# Side-chain swaps in a minibinder against a PNPLA domain-containing protein

The target is a PNPLA domain-containing protein from Bacteroidota.

Target sequence: MDKLGLALSGGGIRGVAHLGVLQYLTELGIKPSVIACTSAGSLAGAFYAAGFEPEEIFKIGKSEKFFSFSNLFKRSGVGLFSTDVFENIIKKYISHNTIESLDIQLYITATDLTNAKLKIFSEGSLGTAIKASCCIPLVFQPVLFEGAYLTDGGILNNFPVNLLEGKVDKIIGINVNKLNAVQGKMGYKRIIERTVQVAIGNSVTTSKNKCNLYIEPPNMHNYRTFDFKKIDEIYKIGYEYAQSCKKELLKL

Starting binder: MKKTKKEKLEDELSDLLQQASDNSFVLMLMEEQNKDKDPKFYEKVKKDQIKVIKDLKKTIKKYKKVLK

Here is the predicted structure of the unmutated complex.
Amino acid sequence: MDKLGLALSGGGIRGVAHLGVLQYLTELGIKPSVIACTSAGSLAGAFYAAGFEPEEIFKIGKSEKFFSFSNLFKRSGVGLFSTDVFENIIKKYISHNTIESLDIQLYITATDLTNAKLKIFSEGSLGTAIKASCCIPLVFQPVLFEGAYLTDGGILNNFPVNLLEGKVDKIIGINVNKLNAVQGKMGYKRIIERTVQVAIGNSVTTSKNKCNLYIEPPNMHNYRTFDFKKIDEIYKIGYEYAQSCKKELLKL
Amino acid sequence: MKKTKKEKLEDELSDLLQQASDNSFVLMLMEEQNKDKDPKFYEKVKKDQIKVIKDLKKTIKKYKKVLK
Repeated sequence: MDKLGLALSGGGIRGVAHLGVLQYLTELGIKPSVIACTSAGSLAGAFYAAGFEPEEIFKIGKSEKFFSFSNLFKRSGVGLFSTDVFENIIKKYISHNTIESLDIQLYITATDLTNAKLKIFSEGSLGTAIKASCCIPLVFQPVLFEGAYLTDGGILNNFPVNLLEGKVDKIIGINVNKLNAVQGKMGYKRIIERTVQVAIGNSVTTSKNKCNLYIEPPNMHNYRTFDFKKIDEIYKIGYEYAQSCKKELLKL
Repeated sequence: MKKTKKEKLEDELSDLLQQASDNSFVLMLMEEQNKDKDPKFYEKVKKDQIKVIKDLKKTIKKYKKVLK
């Protein structure tokens, strides 16, 4: 009885590639017992853990216009955009709205800004955990939880493989943030952008060798965090790359 | 193909949101690691973030008008 763990990285709109990968895993009859996830990975992970087919999750995102700027700026506060979009989609489709009610155990990362430490949600309100995990500072309002301000988990752990160690027999890690070498000169904006990419990628560097299968869909560097019009091709890249891993997937 | 007004604004929103997100992360990283190491760079990123947020708010306002 091999227990399978699945780690889903954050990555904004690139997280749609998770759905493509998961769809192929589902077609092969591969189902995890435990999922650890961050940010966009937590949205994919939550719906999948609730029993939705990954292709269905993708279609829900399209029909709800989840991948659109119009949903992001309905209300403002300390940040520019409301976190209501995350909670509303959870409540609409996952009626119990708790982590412990899901079919698969889910661990969701957030960053506790107040106490300067990683926050891990393993029970309680699913909507709150997703809001906190996806809440990019100064872009979204921070989430107040038990006296602490929480923000996106990617700051401290964007690839949460370490949460699966000791809990499962095999680990599949999916990183949607493949980087290529920088070509040409690096001006101010490029240096800022690359600094963030390298800092967020630290969790991949420390954890990828702990995966029995590390899945890193190609060409993700072509897609910025908010490139909403690219979702169809991002999904396809994830699905097709997972197909290329069939031999390795069947050996697990 | 010629981009519509809506599509041009969406491209601008994507760019500005990326910059805002990246600047936010860098500022938080510098707060954690002592901004006194390079105070001129820290202030440059702060000033840039103020401008990015201002531009983002203007672009959001234009985008909302195109939707209606």

All structures and outcomes here are a model's predictions, unverified by measurement.

## F25Y and K64Q

Do F25Y and K64Q loosen the binder's hold? No, the predicted hold is about the same, and the starting design remains the current lead. On the binder's first helix, Y25 gains a hydrogen bond to target D152 but leaves target A199 and I200. On the second, Q64 only grazes target F73. These changes may cancel.

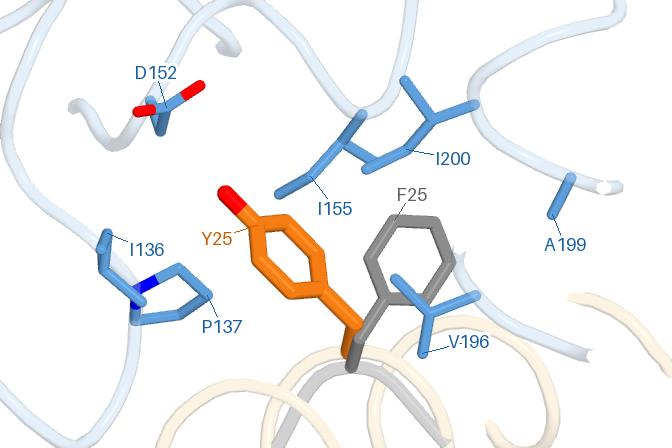
F25Y, with the old side chain gray, the new orange, and target residues including D152, I155 and V196 blue. These views use one predicted model apiece and draw its polar contacts as dashes; some don't hold up in repeat predictions, and the text doesn't count them.

## E10Y, A20P and K64L

Are E10Y, A20P and K64L a gain or a loss? Seemingly a large loss in predicted binding. The model cannot place this variant reliably, so contacts offer no explanation. Proline, lacking a backbone amide hydrogen, may disrupt the first helix.

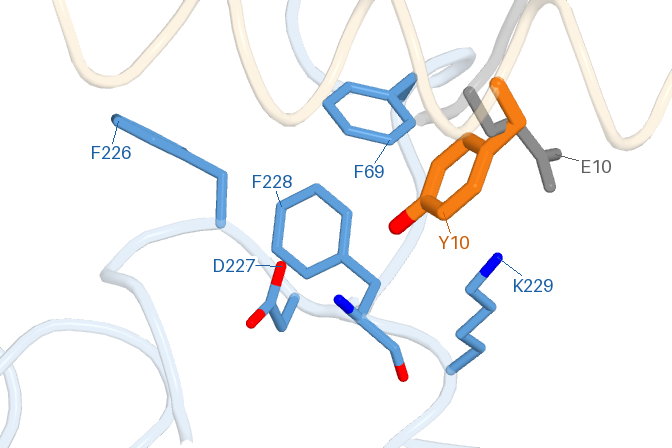
E10Y, overlaid on the earlier design's pose, near target F69 and K229.

## D15F and V45F

What do D15F and V45F do to affinity? They are predicted to reduce it. Binder F15 loses aspartate's salt bridge to target R224, a plausible cost. Binder F45 reaches target I192, but binder F41 loses that contact, so the added bulk may buy little.

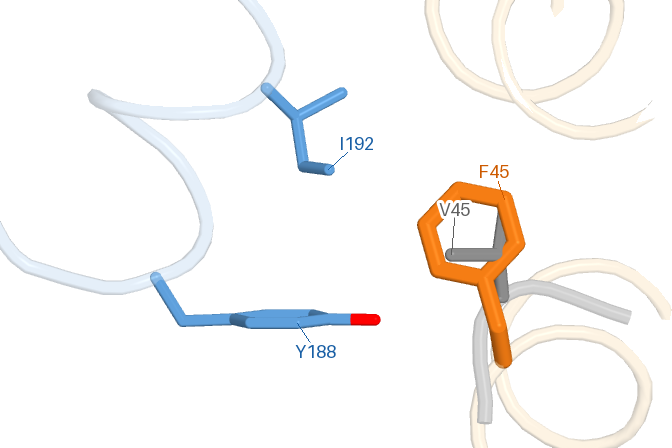
V45F beside target Y188 and I192.

## S14E, K37S, V45I and D48E

Where does the variant with S14E, K37S, V45I and D48E stand? About level with the current lead in predicted binding. Binder E14 trades a hydrogen bond with target D227 for a salt bridge with target R224, perhaps offsetting weaker contact from binder positions 45 and 48 to target Y188. Binder loop position 37 makes no lasting contact either way.

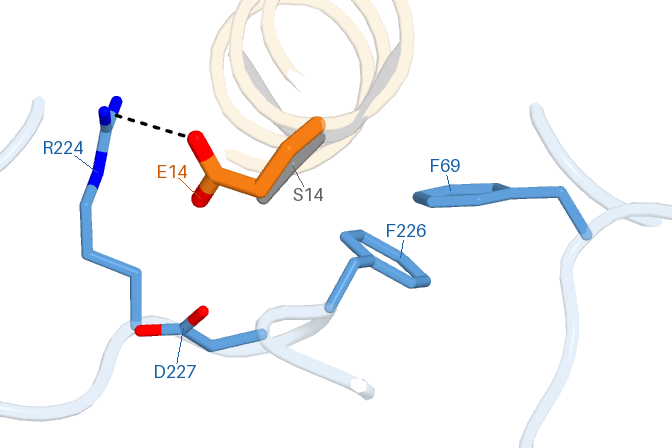
S14E among target R224, F226 and D227.

## D48N and Y63F

Can I order D48N with Y63F without losing binding? Yes, binding is predicted to hold steady, though neither swap is kept. Binder N48 still meets target Y188, and binder F63 still rests against target F69 and F73, suggesting that the removed charge and hydroxyl matter little.

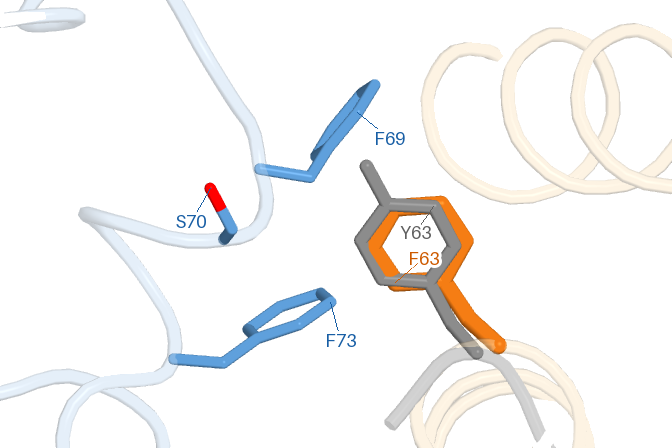
Y63F beside target F69, S70 and F73.

## L13R and F25L

Is L13R with F25L an upgrade? No, it is a large predicted downgrade, with no dependable bound structure. Previously, binder L13 meets target F69, and binder F25 sits among target I155, V196, A199 and I200. Adding charge at one hydrophobic patch or removing the ring from the other could explain this step.

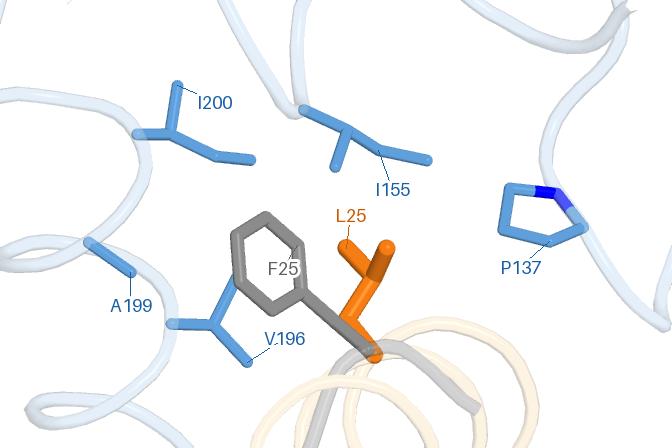
F25L near target I155, V196 and I200.

## Q18D, Q19Y and V45F

Do Q18D, Q19Y and V45F weaken the hold? Yes, the modelled hold is reduced. The shorter binder D18 gains a salt bridge to target R224 but loses the hydrogen bond to target T225's side chain. Binder Y19 and F45 both reach target I192 while binder V26 leaves it, which suggests crowding.

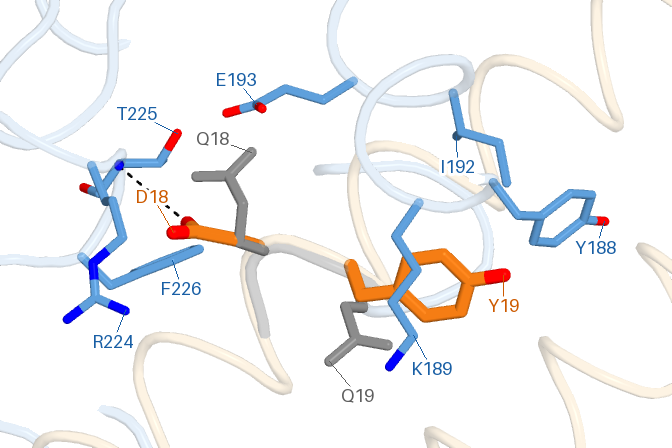
Q18D and Q19Y with target K189, I192, R224 and T225.

## E32L and K44R

Are E32L and K44R a gain or a loss? Seemingly a gain in predicted binding, and this variant becomes the current lead. On the first helix, binder E32 has no stable partner, whereas leucine settles against target A116 and L156. Binder R44 meets target Y188 as lysine does. The new hydrophobic contact is a plausible cause, though neither swap is tested alone.

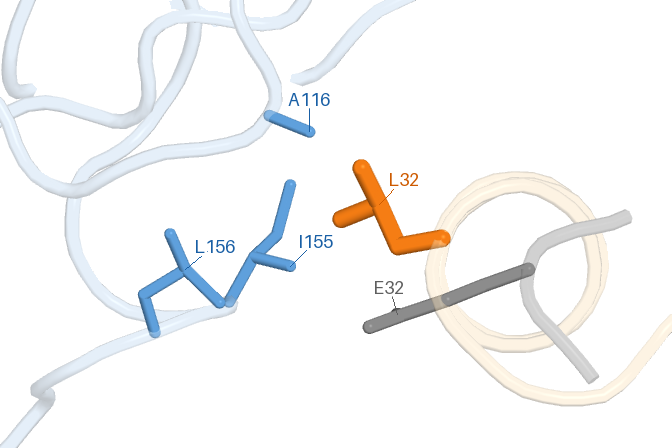
E32L beside target A116, I155 and L156.

## F25Y and K64H

What do F25Y and K64H do to affinity? They leave predicted affinity about the same and are not kept. Binder Y25 again hydrogen-bonds to target D152, while binder H64 leans on target F73. The new bond may merely repay the cost of taking a hydroxyl out of water.

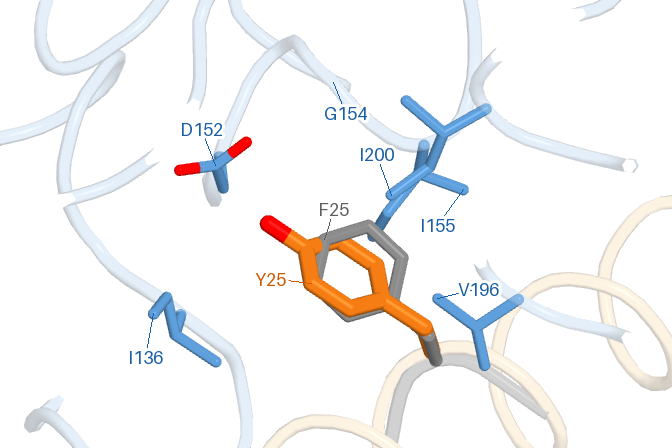
F25Y among target I136, D152, I155 and V196.

## E10R, Q19M, R44E and L56F

Where do E10R, Q19M, R44E and L56F leave the binder? Behind the current lead in predicted binding. Binder R10 brings positive charge near target K229, whose salt bridge with binder D11 disappears, and binder E44 loses target Y188. These costs may outweigh binder F56's added contact with target F73 and F81.

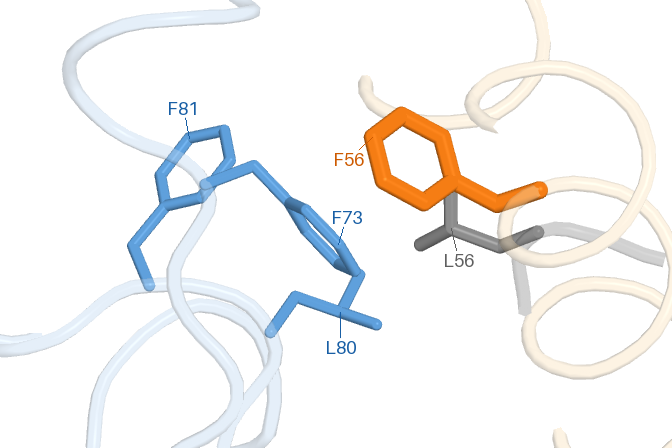
L56F with target F73, L80 and F81.

## M28V, Q49H and I60V

Can I order M28V, Q49H and I60V without losing binding? Yes, binding is predicted to improve, and all three join the current lead. On the second helix, binder H49 lies against target L138 and hydrogen-bonds to its backbone, where glutamine scarcely makes contact. That may anchor this target loop. The smaller valines keep hydrophobic partners: binder V28 retains target P137 and I155, and binder V60 retains target F73 and F81.

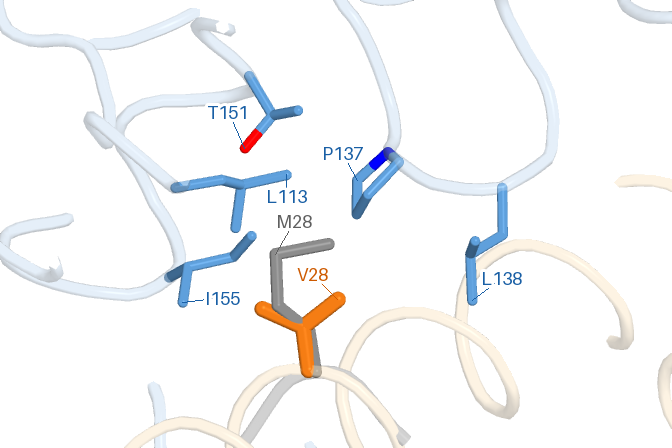
M28V near target L113, P137 and I155.

## S14M, I53M, K57H and K64H

Is the combination of S14M, I53M, K57H and K64H an upgrade? Yes, a predicted upgrade, and it becomes the current lead. Binder M14 exchanges serine's hydrogen bonds for packing against target F69, F226 and D227, while binder M53 extends to target F81. Binder H57 and H64 add hydrogen bonds to the backbone of target G77 and F73, respectively. Flexible methionines plausibly suit these aromatic surfaces, but no single swap can be credited.

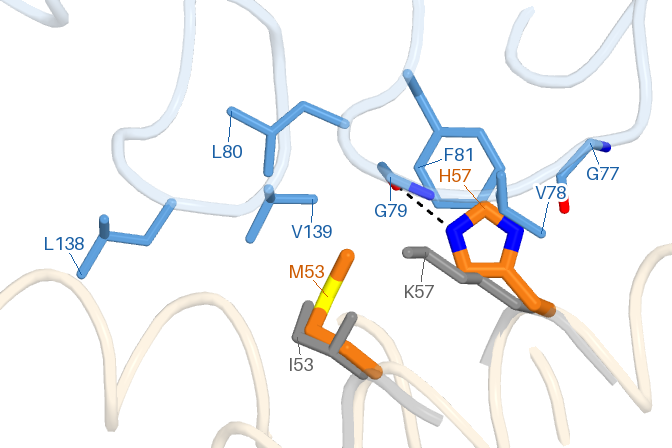
K57H and I53M with target G77, V78, G79, F81 and V139.

## V28Q, R44K, V45I and L56A

Do V28Q, R44K, V45I and L56A reduce the hold? Yes, the predicted hold weakens. Binder A56 no longer reaches target F73 and F81. Binder Q28 gains a hydrogen bond to target T111's neighbourhood through target T151, but places a polar amide among hydrophobic residues. Either change could contribute.

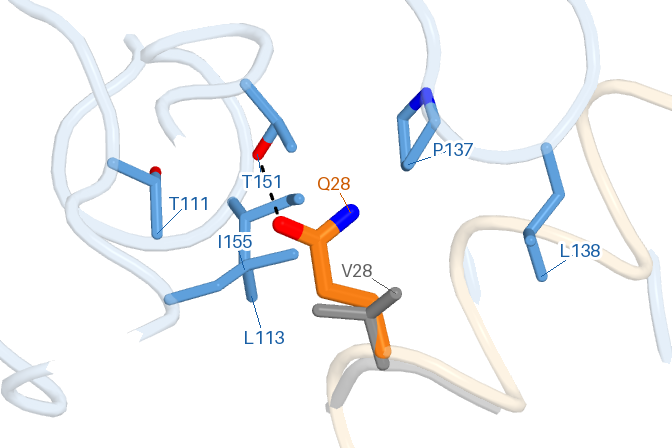
V28Q among target L113, P137, T151 and I155.

## A20E, V28F and L32I

Are A20E, V28F and L32I a gain or a loss? Seemingly a large loss in computed binding. Binder E20 puts charge against hydrophobic target L138, binder F28 trades target P137 for L113, and binder I32 only brushes target A116. Binder S21 and F25 also lose target I136, suggesting that the first helix sits less snugly.

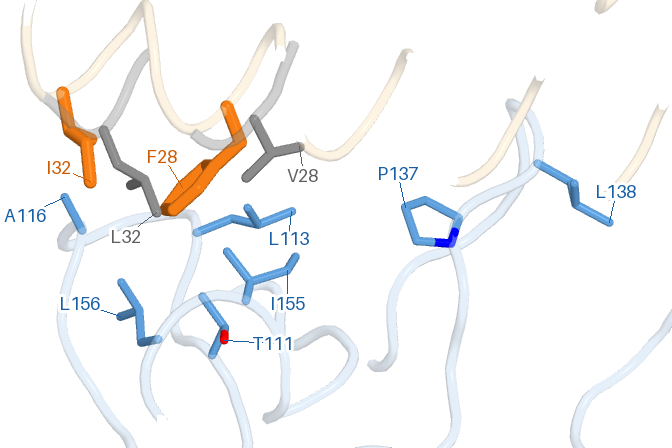
V28F and L32I with target L113, A116, P137 and I155.

## L17R and K61F

What do L17R and K61F do to affinity? They sharply reduce it in the model. Binder R17 still meets target F73 and F226, but charge in this aromatic patch is probably costly. Binder F61 finds no lasting partner, and binder H57 loses its hydrogen bond to target G77.

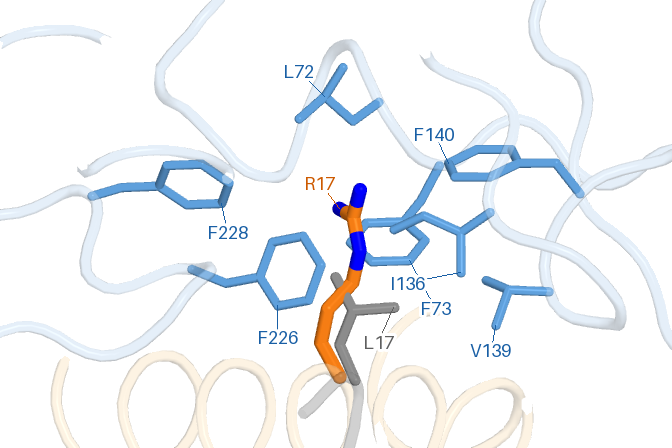
L17R among target F73, F140 and F226.

## L17V and L32A

Where does the variant with L17V and L32A stand? Far behind the current lead in predicted binding. Binder V17 retains target F73 and F226 but may fill the space less fully, while binder A32 loses target A116. Both swaps stay nonpolar, so size or shape probably matters at one or both positions.

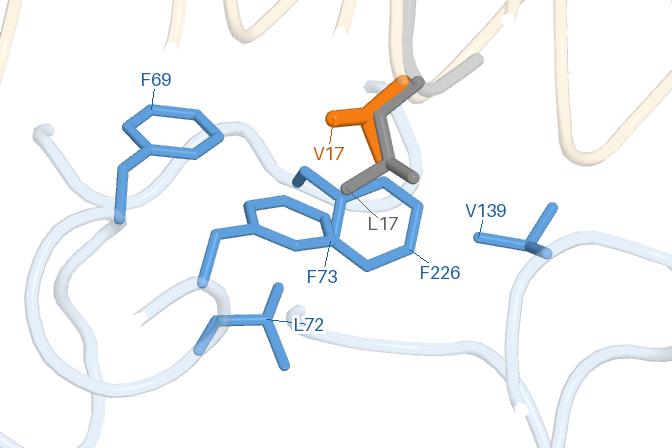
L17V near target F69, F73 and F226.

## D15E and K61Q

Can I order D15E with K61Q without losing binding? Yes, binding is expected to hold steady, and the current lead stays unchanged. Binder E15 preserves the salt bridge to target R224, suggesting that either acid serves. Binder position 61 remains at the fringe, near target S76.

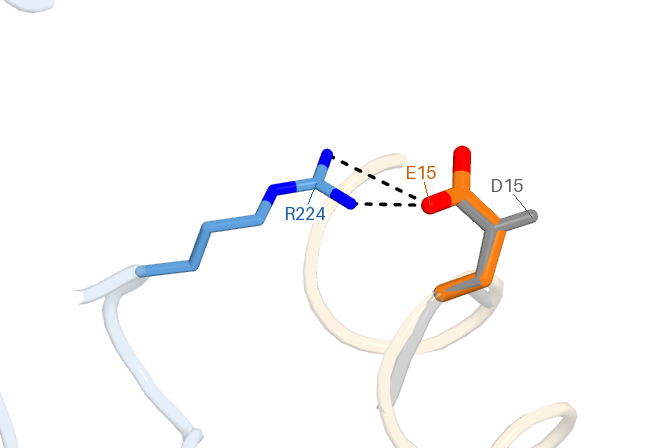
D15E beside target R224.

## L17N, A20I, L32K and F41W

Is the combination of L17N, A20I, L32K and F41W an upgrade? No, it is a large predicted downgrade. The variant's placement is too uncertain to read contacts from. Polar residues replace the binder leucines facing target F73, F226 and A116, a likely cost, though the bulkier binder I20 and W41 may also interfere.

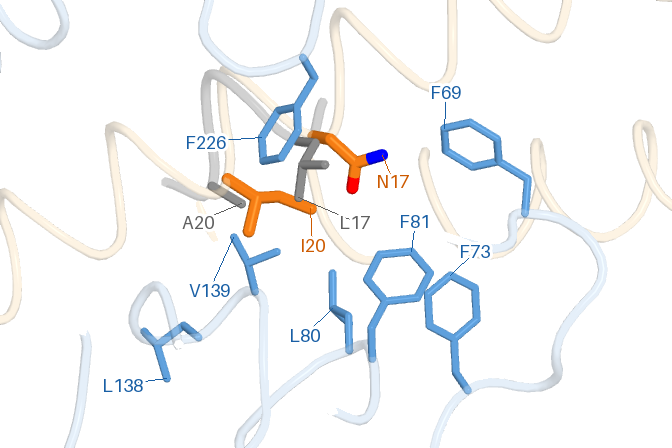
L17N and A20I near target F73, L138, V139 and F226.

## The resulting design

The best design carries S14M, M28V, E32L, K44R, Q49H, I53M, K57H, I60V and K64H. It is predicted to bind far better than the start, with a confidently modelled interface.

Final binder: MKKTKKEKLEDELMDLLQQASDNSFVLVLMELQNKDKDPKFYERVKKDHIKVMKDLHKTVKKYHKVLK

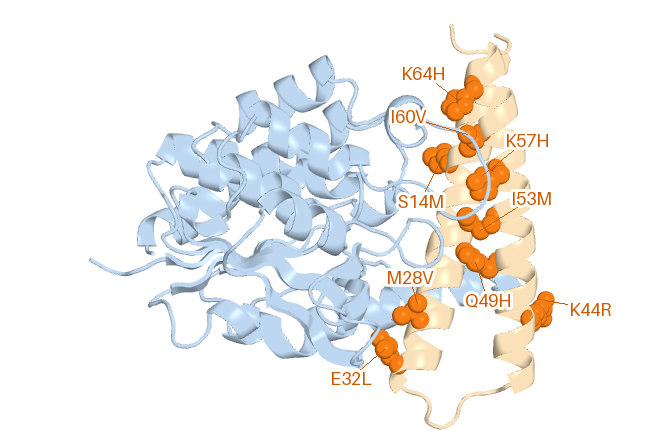
The whole final complex, with the target pale blue, the binder pale orange and side chains that differ from the start as orange spheres.

## What this target wants

The predictions favor fitted hydrophobic side chains along the binder's first helix: methionine at 14 and leucine at 17 against target F226, an aromatic ring at 25 against target I155 and V196, compact valine at 28 beside target P137, and leucine at 32 reaching target A116. They also favor an acid at binder position 15 for target R224 and glutamine at 18 for target T225.

On the binder's second helix, they favor nonpolar residues at 53, 56 and 60 around target F81, and histidines at 49, 57 and 64 that hydrogen-bond to the backbone of target loops.

Designs fare worse when they shrink or add polarity to binder L17 or L32, replace binder A20, put phenylalanine at binder position 45, or bring positive charge near target K229. Because every step combines swaps, these preferences for individual positions remain inferences.